Interface edits in a minibinder against a bacterial cupin

The starting design is a 67-residue, three-helix minibinder that rests its first helix and a connecting loop against strands and loops of a bacterial cupin type-2 domain-containing protein. All structures and outcomes here are computed, and none has been checked by experiment.

Target sequence: MDVTNYFPGDEMNLIDLGDGIKRKVTAYSDNLMCVEVHFEEGAVGALHSHPHEQITYILSGRFEFNIGGTKKILSAGDSTYKQPNIEHGAVCLEPGVLLDIFTPSRADFL

Starting design: RLTLAQRYLELQQEAVRRLRDGEISAEEFKALYRRYREEAKGRGVKMLGVEEDADFVKNAEEARARR

Computed backbone of the complex, before any changes:
């Protein structure tokens, strides 16, 4: 089975999801996926849940997260963990980029 | 001081809590979720979310339907 080890950033597509949010899958395997999510100021990732575990690392900007009903304002260098099926969403307070890591991979993003 | 965007996300979270606690039905939840998203958009809030693709809504609806 072929394994891809290198994902040059300029070869990965930045996809406009609308509503001030764009997404780029940066690397993946069957069980691990890394995704950049780019937010304009004021854009909202509406409340959502999924079975995948997720870590988010904030590359830039400032965001208010709501995870399971608790809220926190976070900025570059901060992280969140979302367990399977926990409801979560975010409001972009200052434009920036989130790095989302999923296990297993989000096949729906490919 | 809560921005409009923050207010609408908070309303969605409250609706989820009410669904989880059995205070509202899956149909009532879907109506609230849709209403908040549409109201937010009508007031200029950029809110990404689609009910049809949200596993969360689907799972909650199925769980309540199987009671």
């Amino acid at each position: 089975m072929d394994v891809t080890n290198y994902f040059p950033g300029d070869e990965m597509n930045l996809i406009d999801l609308g509503d001030g949010i764009k997404r780029k899958v940066t690397a993946y395997s069957d069980n691990l996926m890394c995704v950049e999510v780019h937010f304009e100021e004021g854009a909202v990732g509406a409340l959502h849940s999924h079975p995948h575990e997720q870590i988010t690392y904030i590359l830039s900007g400032r965001f208010e997260f709501n995870i399971g009903g608790t809220k926190k304002i976070l900025s570059a260098g901060d992280s969140t963990y979302k367990q399977p099926n926990i409801e979560h969403g975010a409001v972009c307070l200052e434009p920036g980029v989130l790095l989302d890591i999923f296990t297993p991979s989000r096949a729906d993003f490919l | 001081r809560l921005t409009l965007a923050q207010r609408y996300l908070e309303l969605q979270q409250e609706a989820v809590r009410r669904l989880r606690d059995g205070e509202i039905s899956a149909e009532e939840f879907k109506a609230l979720y849709r209403r908040y998203r549409e109201e937010a958009k009508g007031r200029g809030v950029k809110m990404l979310g689609v009910e049809e693709d949200a596993d969360f809504v689907k799972n909650a609806e199925e769980a309540r339907a199987r009671r």

In helix 1, binder L9 lies on a nonpolar patch formed by target V44, A46, L47, G89, A90 and V91, while binder Q12, Q13 and V16 gather around target L47. Binder loop residues 46 to 48 run alongside target V44 and A46, joined to them by backbone hydrogen bonds. Each round edits the parent sequence, meaning the best design so far.

Round 1 makes L9->R and A54->R, and the result is a large predicted loss. The variant cannot be placed reliably on the target. Binder A54 had no stable contact, so a charge on the nonpolar patch is the likelier cause, though neither edit is tested alone.

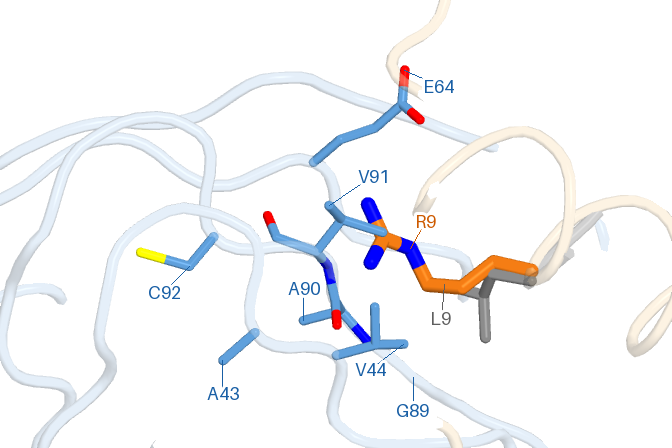
L9->R overlaid on the parent pose near target V44, A90 and V91, with the old side chain gray, the new one orange and target residues blue. Dashes in these pictures mark polar contacts in a single prediction; only those that persist from model to model count as bonds in the text.

Round 2 combines E10->S with N59->V and leaves the prediction essentially unchanged. In helix 1, serine replaces a salt bridge to target K71 with a hydrogen bond, suggesting that the charge pair is dispensable. Binder position 59, in helix 3, only grazes the target before and after.

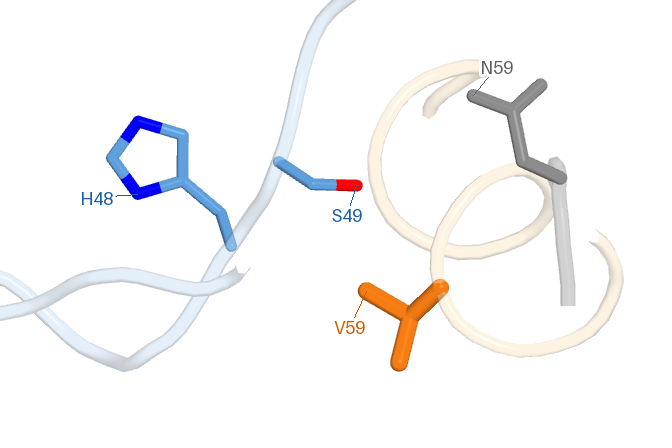
N59->V near target H48 and S49, with the parent overlaid on the new pose.

In round 3, A5->Q and F56->N bring a large predicted loss, with no dependable model of the complex. Binder A5 sat close to target V44 and V91, where glutamine may not fit. In helix 3, asparagine removes a ring that lay against target H48, S49 and E87. Either edit could be responsible.

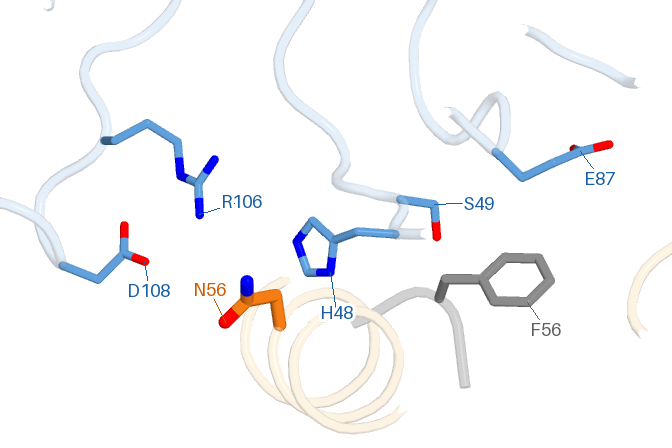
F56->N overlaid on the parent pose near target H48, S49 and E87.

Round 4, Q6->K with F56->L, is predicted to be neutral. In helix 1, lysine stays against target E64 but gives up the hydrogen bond to it and the contact with target V91. Leucine still meets target H48 and E87, so an aromatic ring appears optional there.

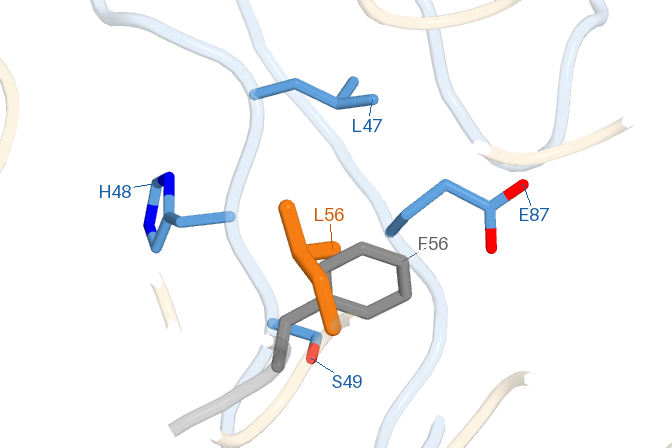
F56->L beside target L47, H48, S49 and E87.

The edits L9->E and M47->L in round 5 produce a large predicted loss. No convincing pose emerges. Burying a carboxylate on the nonpolar patch would be costly, although the loop edit beside target V44 and A46 may contribute.

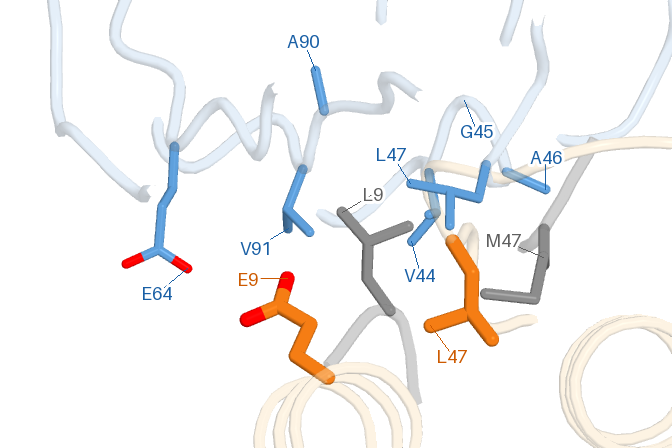
L9->E and M47->L overlaid on the parent pose near target V44, A46 and V91.

Round 6 pairs Q12->L with L48->A, for a predicted loss. Binder L12 still touches target L47 but cannot hydrogen-bond to its backbone. Binder A48 keeps the loop's backbone bonds and meets target D19 and I21, yet no longer reaches target L17. Both the missing bond and the shorter side chain could matter.

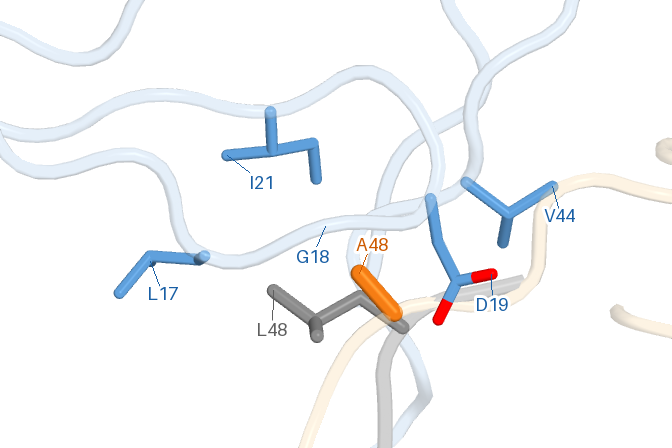
L48->A among target L17, D19, I21 and V44.

With A5->I and L9->I, round 7 gives a large predicted loss and no trustworthy pose. Both helix 1 positions remain hydrophobic, which points to shape: isoleucine branches near the backbone and may crowd target V44 and V91 from either site.

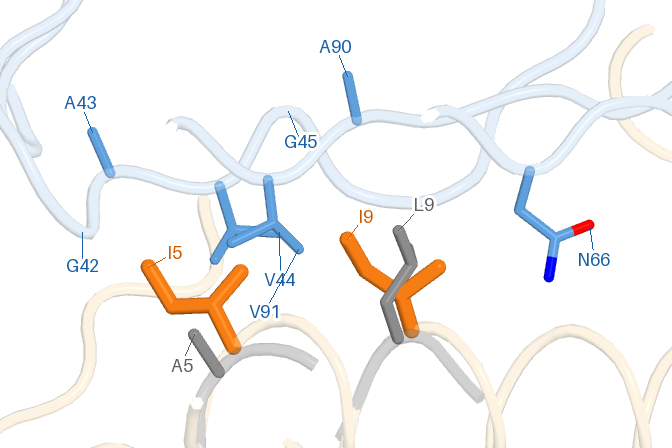
A5->I and L9->I overlaid on the parent pose near target G42, V44 and V91.

Round 8 introduces M47->Y and L48->M and yields a predicted gain. Tyrosine takes over the packing against target V44 and A46. Binder M48 preserves the backbone bonds and adds target D19 to its contacts with L17 and I21, while binder K46 gains a hydrogen bond to the backbone of target E41. The loop may sit more snugly, though the credit cannot be divided. Both edits enter the parent sequence.

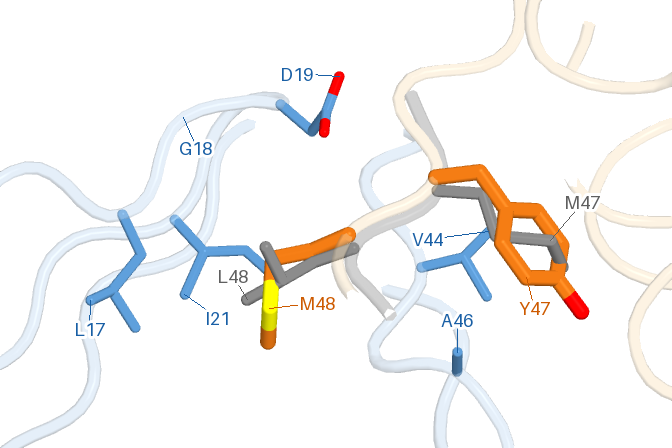
M47->Y and L48->M beside target L17, D19, I21, V44 and A46.

Round 9 tries V16->L with the reversal Y47->M, and a predicted loss follows. Both positions keep their partners, but binder K46 loses its new hydrogen bond and binder Q13 loses its packing on target N66 and its bond to the backbone of target G69. Tyrosine may help seat the loop, or the larger leucine may disturb helix 1.

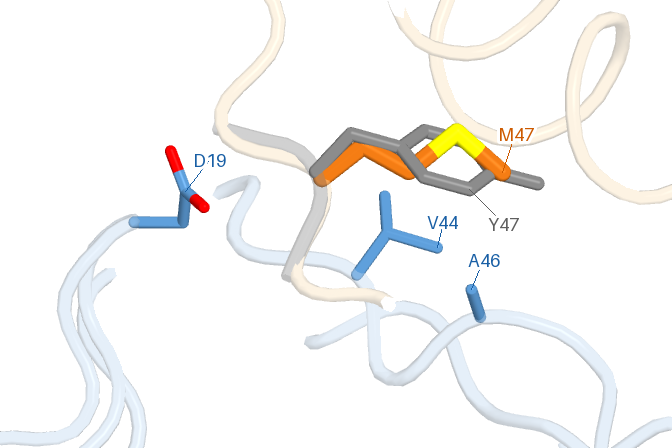
Y47->M near target D19, V44 and A46.

In round 10, L9->Q and R20->S cause a large predicted loss. Glutamine bonds to the backbone of target G45 but lets go of target A46, G89 and A90. Further along helix 1, serine forfeits the salt bridge to target E87. The new polar contact apparently cannot make up for these changes.

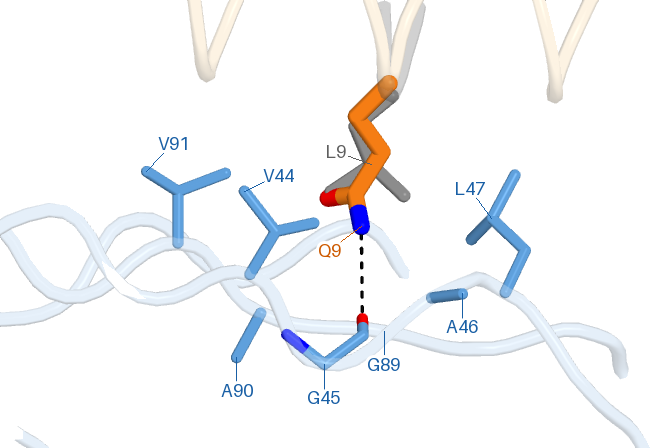
L9->Q beside target G45, A46, L47 and V91.

Round 11 makes Q13->R and F56->Y, and the predicted loss is large. The variant's placement is uncertain. Binder Q13 had fitted among target L47, N66, G69 and E87, hydrogen-bonding to the latter two. Arginine may be too long for that niche, but the added hydroxyl at binder position 56 could also interfere.

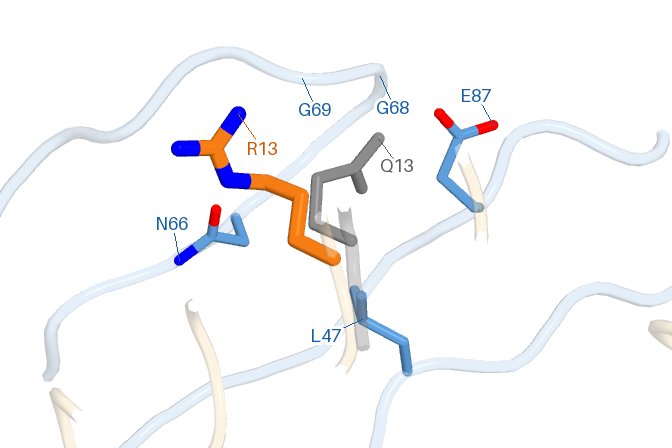
Q13->R among target L47, N66, G69 and E87.

Round 12 changes helix 3 through D55->N and F56->L, giving a predicted gain. Asparagine hydrogen-bonds to the backbone of target S49, which aspartate only brushed, and leucine retains target H48 and E87. Binder Y33 and D53 also come to rest on target L47 and H48, respectively. Because F56->L was part of a neutral pair in round 4, asparagine is the more plausible contributor, though the backgrounds differ. The parent sequence takes both edits.

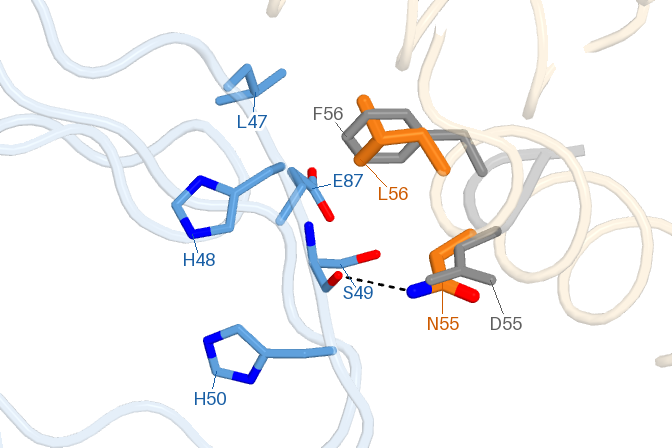
D55->N and F56->L near target H48, S49 and E87.

For Q12->I and D53->S, round 13 shows a large predicted loss. Isoleucine lacks the amide that bonded to the backbone of target L47, and the loop serine leaves target H48. Binder L9 also slips off target V44 and A46, suggesting that helix 1 is less well seated.

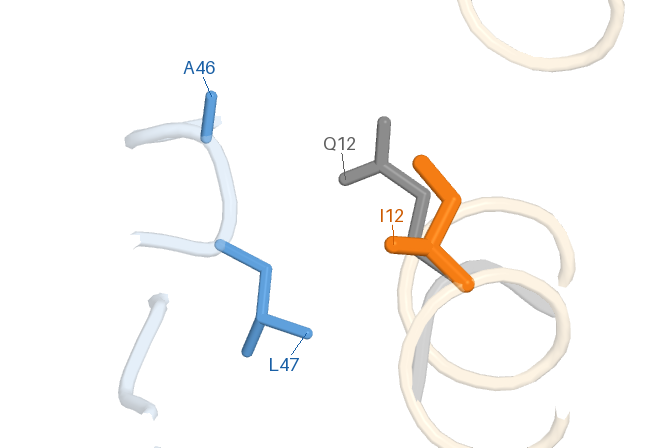
Q12->I beside target A46 and L47.

Round 14 joins Q12->M to Y47->F, again with a large predicted loss. Phenylalanine keeps tyrosine's partners, whereas methionine drops the bond to target L47, and binder L9 loses the same contacts as in round 13. The recurring pattern implicates binder Q12, without clearing the removal of the tyrosine hydroxyl.

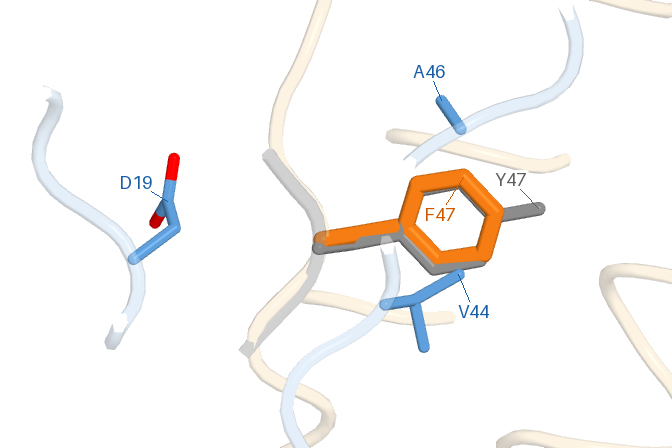
Y47->F near target D19, V44 and A46.

In round 15, M48->L and V50->P make little predicted difference. Leucine gives up target D19 but holds target L17, I21 and the backbone bonds, while binder position 50 has no lasting contact in either form. This hints that tyrosine mattered more than methionine in round 8.

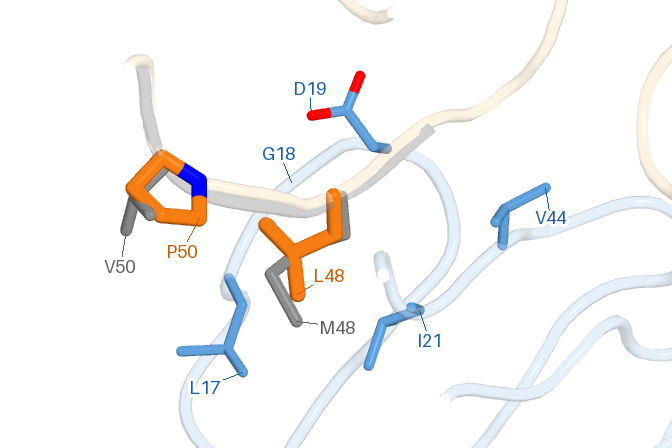
M48->L and V50->P, shown with target L17, D19, I21 and V44.

Round 16 applies L2->I and V50->P, and the prediction stays about level. Near the binder's amino terminus, isoleucine picks up target E41 and L93, where leucine had no steady partner. As in round 15, binder Y33 stops packing against target L47 and binder R37 loses a salt bridge to target D19, so the added contacts come with no net benefit. Neither edit is kept.

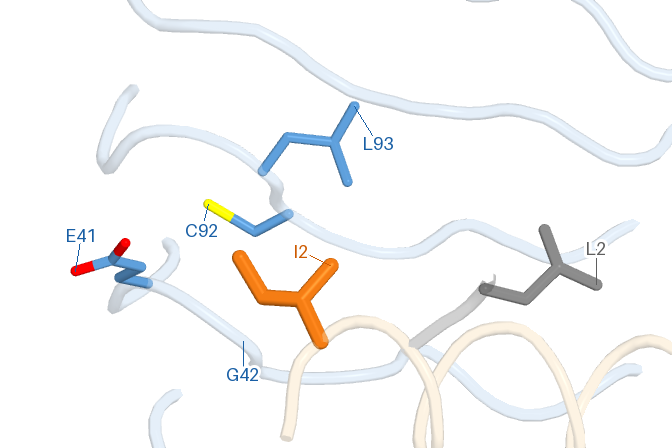
L2->I near target E41 and L93, with the parent overlaid on the new pose.

The best design is the parent sequence from round 12, carrying M47->Y, L48->M, D55->N and F56->L. It represents a large predicted gain over the start, and its interface is modelled with confidence.

Final design: RLTLAQRYLELQQEAVRRLRDGEISAEEFKALYRRYREEAKGRGVKYMGVEEDANLVKNAEEARARR

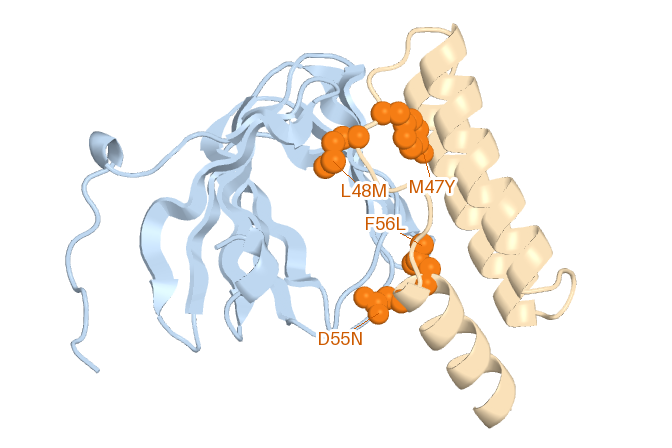
The final complex, with the target pale blue, the binder pale orange and side chains that differ from the start as orange spheres.

Although the edits were always paired, the predictions favor a consistent helix 1 face. It has leucine at binder position 9 for the patch around target V44 and V91, glutamine at 12 for the backbone of target L47, and glutamine at 13 for target G69 and E87. Binder V16 and R20 complete this face beside target E87.

In the binder loop, they favor backbone pairing with target V44 and A46, tyrosine at position 47, and methionine or leucine at 48 to reach target L17 and I21. In helix 3, they favor asparagine at 55 for the backbone of target S49, together with leucine at 56 against target H48 and E87. The binder edits to avoid, judging by the pairs with predicted losses, are charged, polar or beta-branched residues at 9, nonpolar replacements at 12, arginine at 13, added bulk at 5, alanine at 48 and polar groups at 56.